# Side-chain replacements in a minibinder against a betaproteobacterial transposase

A binder to this site must cover exposed hydrocarbon while accommodating the many carboxylates around it. The target is a transposase from Betaproteobacteria, possibly a single domain of it, and the site combines helical surface with an acidic loop.

Target sequence: MAGLATIEEFEEDLEALYETHPDVAGLIDALIEELGNDEDYLQTLLDDVPKWHFMYQPAFEFKLFSEARKSNRSIYSLKLYDLDGSKIPFRVFVTYDRAVNEYLVLSVQPRKTCYDTSTADYRDLCDRYDRLNIFAH

The starting design is a 63-residue minibinder that meets the target through its second and third helices.

Starting sequence: ESEETRRFRILVELTIEFREQVRNADGPERRRAFRRVRRTFRSRLGDGASFELFAQFLRLAFS

Co-folded model of the target and the binder:
Amino acid sequence: MAGLATIEEFEEDLEALYETHPDVAGLIDALIEELGNDEDYLQTLLDDVPKWHFMYQPAFEFKLFSEARKSNRSIYSLKLYDLDGSKIPFRVFVTYDRAVNEYLVLSVQPRKTCYDTSTADYRDLCDRYDRLNIFAH
Amino acid sequence: ESEETRRFRILVELTIEFREQVRNADGPERRRAFRRVRRTFRSRLGDGASFELFAQFLRLAFS
Repeated sequence: MAGLATIEEFEEDLEALYETHPDVAGLIDALIEELGNDEDYLQTLLDDVPKWHFMYQPAFEFKLFSEARKSNRSIYSLKLYDLDGSKIPFRVFVTYDRAVNEYLVLSVQPRKTCYDTSTADYRDLCDRYDRLNIFAH
Repeated sequence: ESEETRRFRILVELTIEFREQVRNADGPERRRAFRRVRRTFRSRLGDGASFELFAQFLRLAFS
């Protein structure tokens, strides 16, 4: 059964976000705490929740980050929804480390720049992933 | 006191605490105050302290 933890760089991102978007920072902080402390709630992260019911509004959505996959990096994006169904304009990036059976929260970044592979933000995310050396063995 | 009335009263009290402790804090104090209010939220609401209810609370408290 997998757990969830954070890396120090994510905690630094979150501290910075508290200065600029404290409501978003608080929401993300709470979600990550909930996922780390409640295995059943973490399992909802791992399930592919069906969207066949037209009124269904998930609290979050967890999917493979296709831009990182193009460069052979197994990174997931976690998207949060506001209560009115709109998306929060930040993305949380997560990877899975099978050696210790844990999800690791890597980064929180603005939506508007996180998909642009030419940005320093994207390179920093990739550097954080690469330093973990998950697939070296 | 009904569970709905109790829950409402707790949310009102938490909004007051939030505004006293969190909205005017800065630097590392802001995160610590926010996490303290979140712990109080979870403690007072028990099994009713869902992430979704906390999201509702934040939206109201920042409004």

Structures and the effects of sequence changes are computed predictions, not measurements. Each round makes one or two replacements in the best design so far and is compared with it.

## The leucine patch and the surface around target Y18

Round 1 makes F51Y and A55R in helix 3. Binder F51 rests on target L27, A30, L31, Y41 and A59, while binder A55 only grazes target L27 and L83. Computationally, the pair binds more favorably than the start, and both replacements are kept. Y51 hydrogen-bonds to the backbone of target L27 and retains much of the packing, and R55 extends across target L27, A59 and L83. Either the added hydrogen bond or the fuller coverage could explain the gain.

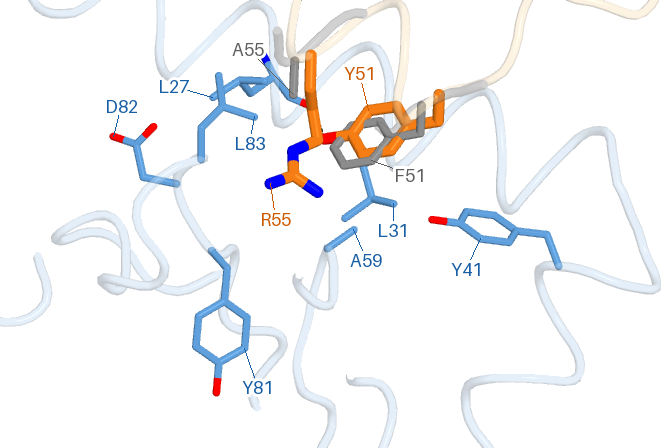
F51Y and A55R near target L27, L31, A59 and L83, with old side chains gray, new ones orange and target residues blue. In every panel, a dashed line is a polar contact in that particular model; the text counts only contacts that most of the models share.

Round 2 makes F34Y in helix 2, where the phenylalanine lies against target Y18 and G26. Predicted affinity moves downward, and F34 stays. The tyrosine keeps those contacts and adds packing and a backbone hydrogen bond at target P22. The contacts do not explain the loss, although partly burying a hydroxyl may cost more than its bond returns.

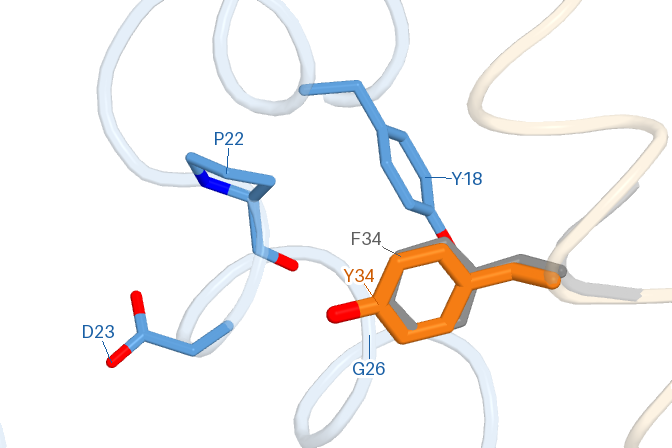
F34Y beside target Y18, P22 and G26.

Round 3 makes Y51R, replacing the ring that covers target A30, L31 and A59 and bonds to the L27 backbone. In the model, this seems to diminish affinity, and it is dropped. R51 forms a salt bridge with target E34 but leaves the hydrophobic patch, which probably matters more than the ion pair.

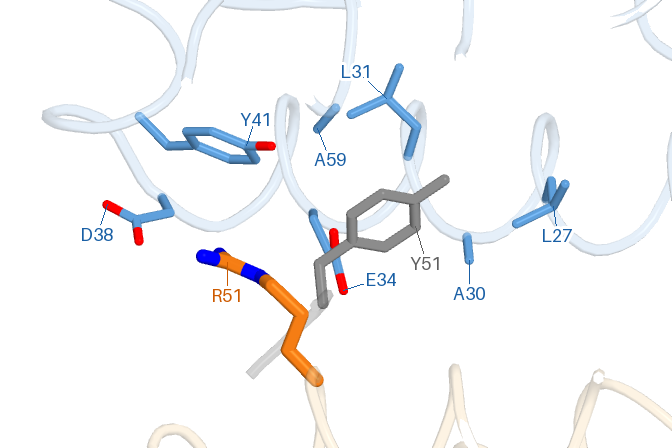
Y51R among target L27, A30, L31, E34 and A59.

## Helix 3 from the patch to its tip

Round 4 combines L58W and F62K. Binder L58 touches target G26 and L27, and binder F62 lies on target P22 and D23. Predicted binding worsens, so neither is kept. W58 adds packing and a backbone hydrogen bond at target D23, whereas K62 touches D23 without forming a salt bridge and lets go of P22. Either the bulkier residue at 58 or the missing ring at 62 could be responsible.

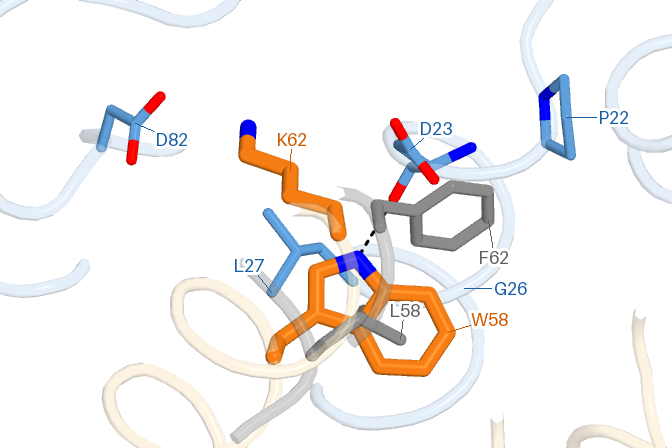
L58W and F62K near target P22, D23, G26 and L27.

Round 5 makes R55E, reversing the charge of a side chain that spans target L27, A59 and L83. The computed binding compares unfavorably with that of the best design so far, and R55 remains. E55 still reaches target L27 and L83, exchanging A59 for P58. The likely problem is a carboxylate near the acidic loop that carries target D82 and D84.

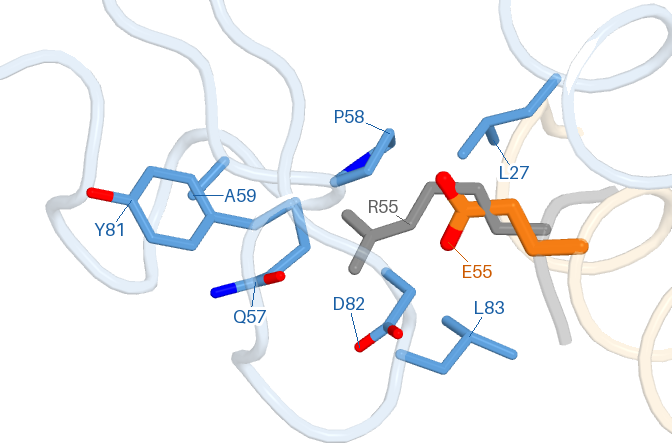
R55E near target L27, P58, A59, D82 and L83.

Round 6 makes Y51E, again removing the tyrosine from target L27, A30, L31 and A59. Modelled affinity moves downward, and the replacement is discarded. E51 finds no stable partner on the target. Since both charges lose here, the position appears to need a side chain that can cover a nonpolar surface.

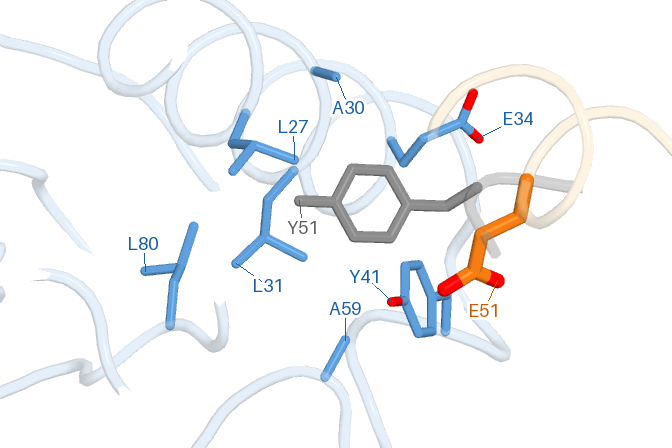
Y51E near target L27, A30, L31 and A59.

## The contacts along the target's L27 helix and its neighbor

Round 7 makes F34L at the binder's contact with target Y18 and G26. The prediction suggests enhanced affinity, and L34 is carried forward. Leucine touches only Y18, but nearby binder R30 gains packing on target P22 and a hydrogen bond to the E19 backbone. Leucine, phenylalanine and tyrosine rank in that order, so a smaller nonpolar group may let the helices settle together better.

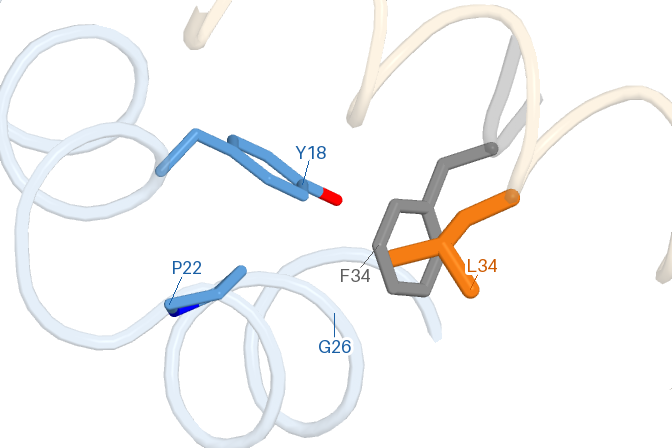
F34L beside target Y18, P22 and G26.

Round 8 combines R30Q and R55M. Binder R30 bonds to the backbone of target Y18 and E19 and rests on P22. Binder R55 lies on target L27 and L83 and now bonds to the backbone of Y81 and D82. Predicted binding holds at about the same level, and both arginines stay. Q30 keeps only the P22 contact, while M55 packs against target L27, F54, D82 and L83. Added packing may offset the lost hydrogen bonds, or a gain at one position may mask a loss at the other.

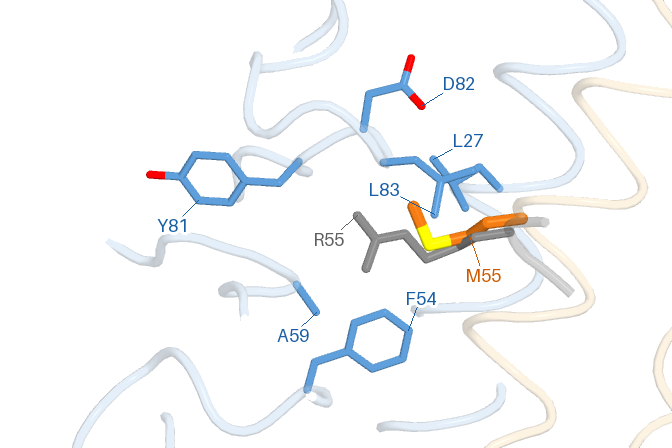
R55M among target L27, F54, D82 and L83.

Round 9 makes F54I, where the binder's ring touches target A30. Computationally, the variant binds comparably to the best design so far, which keeps F54. I54 makes the same contact, suggesting that this small methyl surface does not require an aromatic partner.

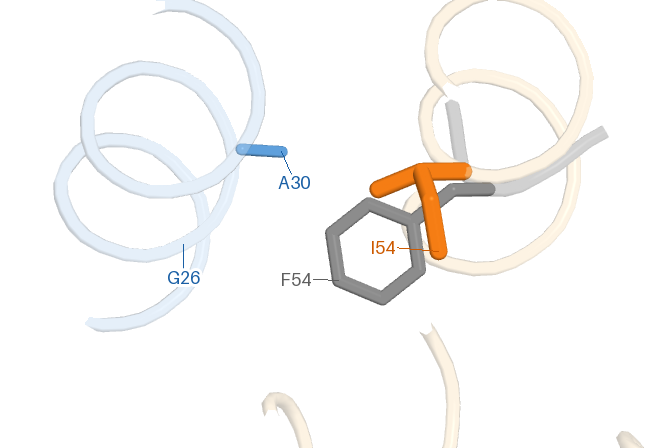
F54I near target G26 and A30.

## The acidic edges and the loop at target L83

Round 10 combines P28D and R38Y in helix 2. Binder P28 is at the fringe of target E15 and E19, while binder R38 packs on target A30 and forms salt bridges with E33 and E34. Predicted affinity falls sharply, and both are rejected. D28 puts negative charge beside target E15. Y38 packs on target A30 and E33 and hydrogen-bonds to E34, but cannot form ion pairs. Both plausibly weaken the charge match, and their shares cannot be separated.

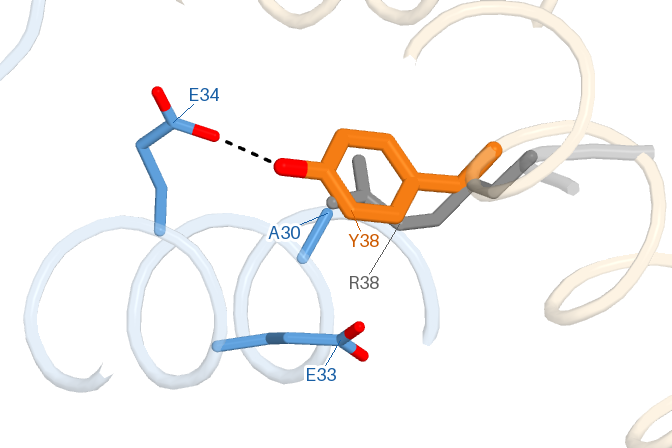
R38Y near target A30, E33 and E34.

Round 11 combines R30K and F62S. Binder R30 bonds to the backbone of target Y18 and E19 and touches P22, and binder F62 covers target P22 and D23. The pair seems to diminish modelled affinity greatly and is not kept. K30 retains only the P22 contact, and S62 has no persistent partner. Q30 gave up the same hydrogen bonds in round 8 with no overall penalty, which points tentatively to the loss of F62.

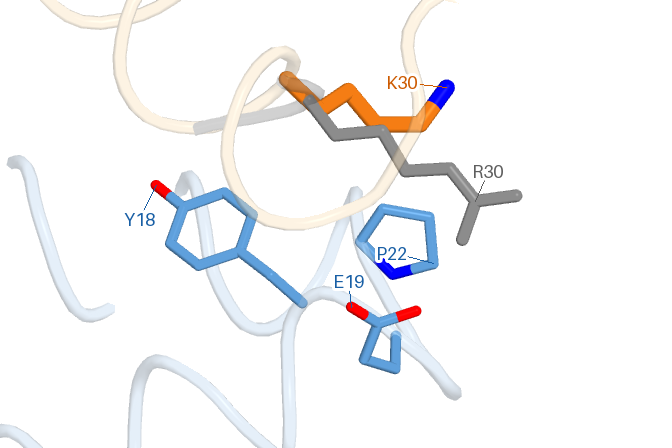
R30K near target Y18, E19 and P22.

Round 12 makes R42Y, replacing an arginine that forms a salt bridge with target E33. Predicted binding worsens substantially, so R42 stays. Y42 merely brushes target E34. This single replacement suggests that charge pairing at the edge of the interface contributes a good deal.

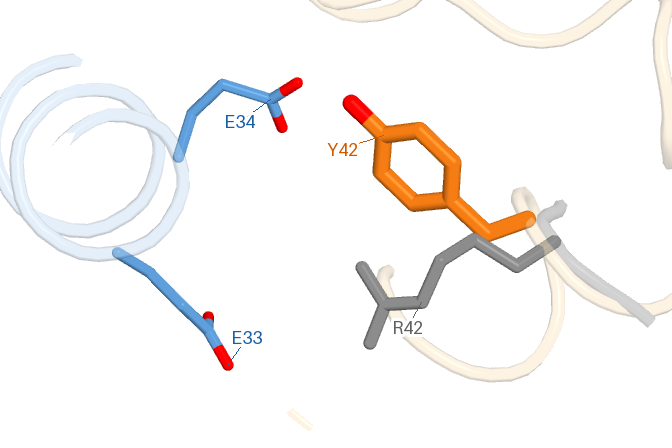
R42Y near target E33 and E34.

Round 13 makes R55I, where the arginine lies on target L27 and L83 and bonds to the backbone of Y81 and D82. The computed binding compares very unfavorably with that of the best design so far, and the replacement is dropped. I55 keeps the leucine contacts but not the hydrogen bonds, and binder Y51 loses its hold on target L31 and the L27 backbone. Methionine was tolerated alongside R30Q, so the short, branched shape may matter more than the missing charge.

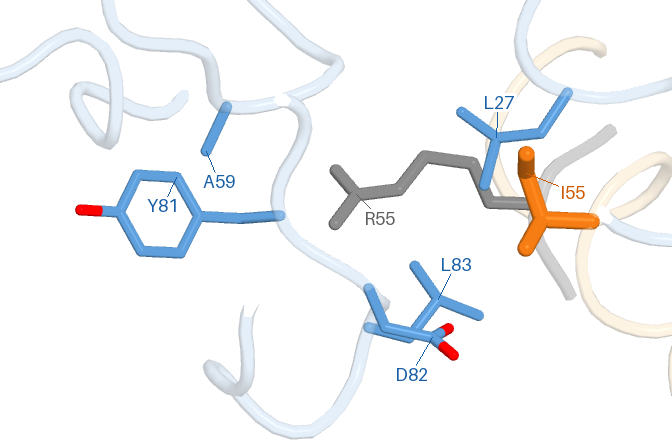
R55I near target L27, Y81, D82 and L83.

Round 14 makes P28S, at a proline that scarcely reaches target E15 and E19. Predicted affinity moves upward, and S28 is carried forward. The serine hydrogen-bonds to target E15, with no other contact changes. A small neutral donor probably suits this carboxylate, which the aspartate of round 10 faced with like charge.

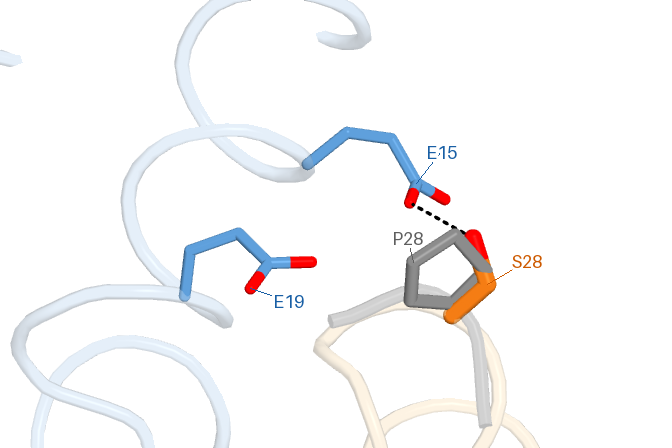
P28S near target E15 and E19.

Round 15 combines R35I and R55G. Binder R35 now makes only marginal contact with target D29, while binder R55 spans target L27, A59 and L83 and bonds to the backbone of Y81 and D82. In the model, the pair seems to diminish affinity severely, and both are discarded. I35 remains marginal, and G55 hardly reaches the leucines. Glycine is the likelier cause, as it removes packing and hydrogen bonds and can destabilize a helix, but it is not tested alone.

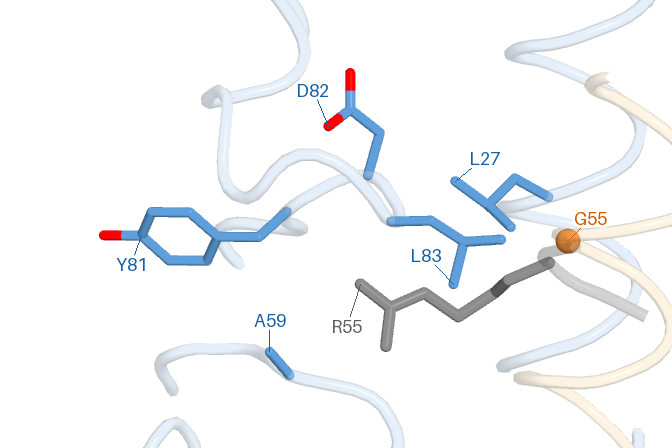
R55G near target L27, A59, Y81, D82 and L83.

## The surface around target P22 and D23

Round 16 makes R30I, replacing the arginine that rests on target P22 and bonds to the backbone of Y18 and E19. Predicted binding improves, and I30 is kept. The isoleucine gives up the hydrogen bonds and packs against the rings of target Y18 and P22. Despite the surrounding acids, this spot appears to favor hydrocarbon contact over a flexible polar side chain.

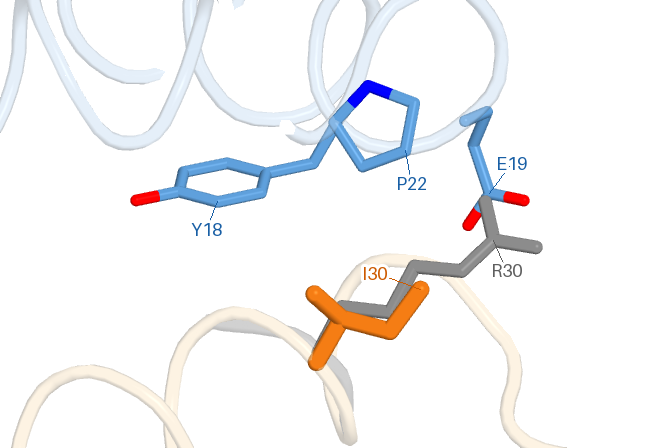
R30I near target Y18, E19 and P22.

Round 17 makes L58I, where the binder's leucine contacts target L27. Computationally, the variant binds about as well as the best design so far, and L58 stays. I58 keeps the L27 contact and adds one with target D23, suggesting that either aliphatic shape fits.

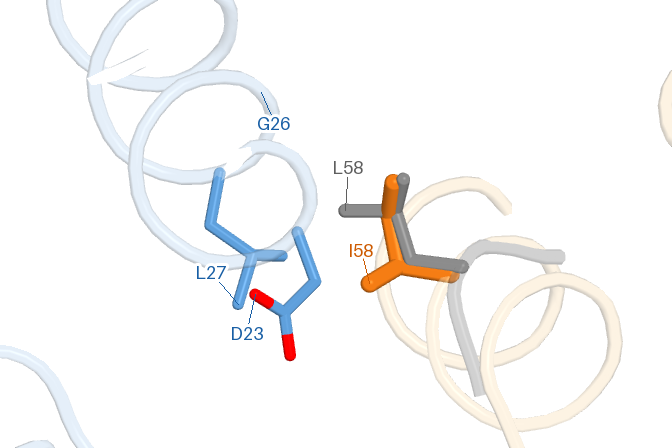
L58I near target D23, G26 and L27.

## What the target wants from a binder

The best design overall comes from round 16 and carries P28S, R30I, F34L, F51Y and A55R. It is predicted to bind far better than the start, with a confidently modelled interface.

Final sequence: ESEETRRFRILVELTIEFREQVRNADGSEIRRALRRVRRTFRSRLGDGASYELFRQFLRLAFS

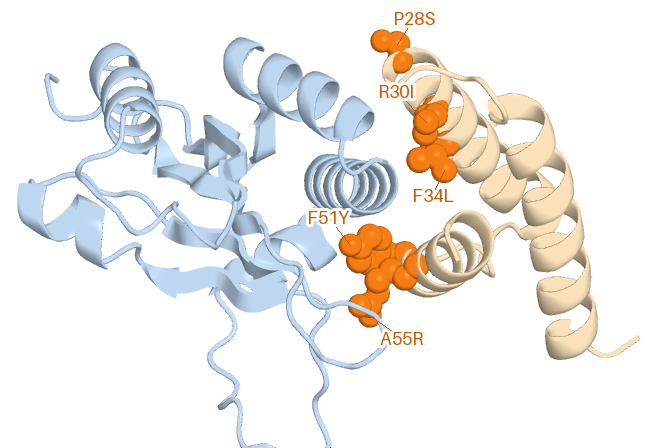
The final complex, with the target pale blue, the binder pale orange and side chains that differ from the start shown as orange spheres.

The predictions favor a nonpolar center. Binder position 51 suits an aromatic ring, here tyrosine, over target L27, A30, L31 and A59. Position 55 suits a long, unbranched side chain, with arginine both covering target L27 and L83 and reaching the loop backbone. Aliphatic residues are favored at binder 30 and 34, against target Y18 and P22. Positions 54 and 58 tolerate isoleucine, and F62 appears worth retaining, although it is only replaced in pairs.

At the acidic rim, the predictions favor arginine at binder 42, and probably 38, facing target E33, and a small hydrogen-bond donor at 28 facing target E15. Binder R31 pairs with target E11, E15 and D29 but is never varied. The predictions disfavor either charge at 51, glutamate or isoleucine at 55, and tyrosine at 34 or 42. Glycine at 55 and aspartate at 28 are also suspect, on evidence from paired replacements.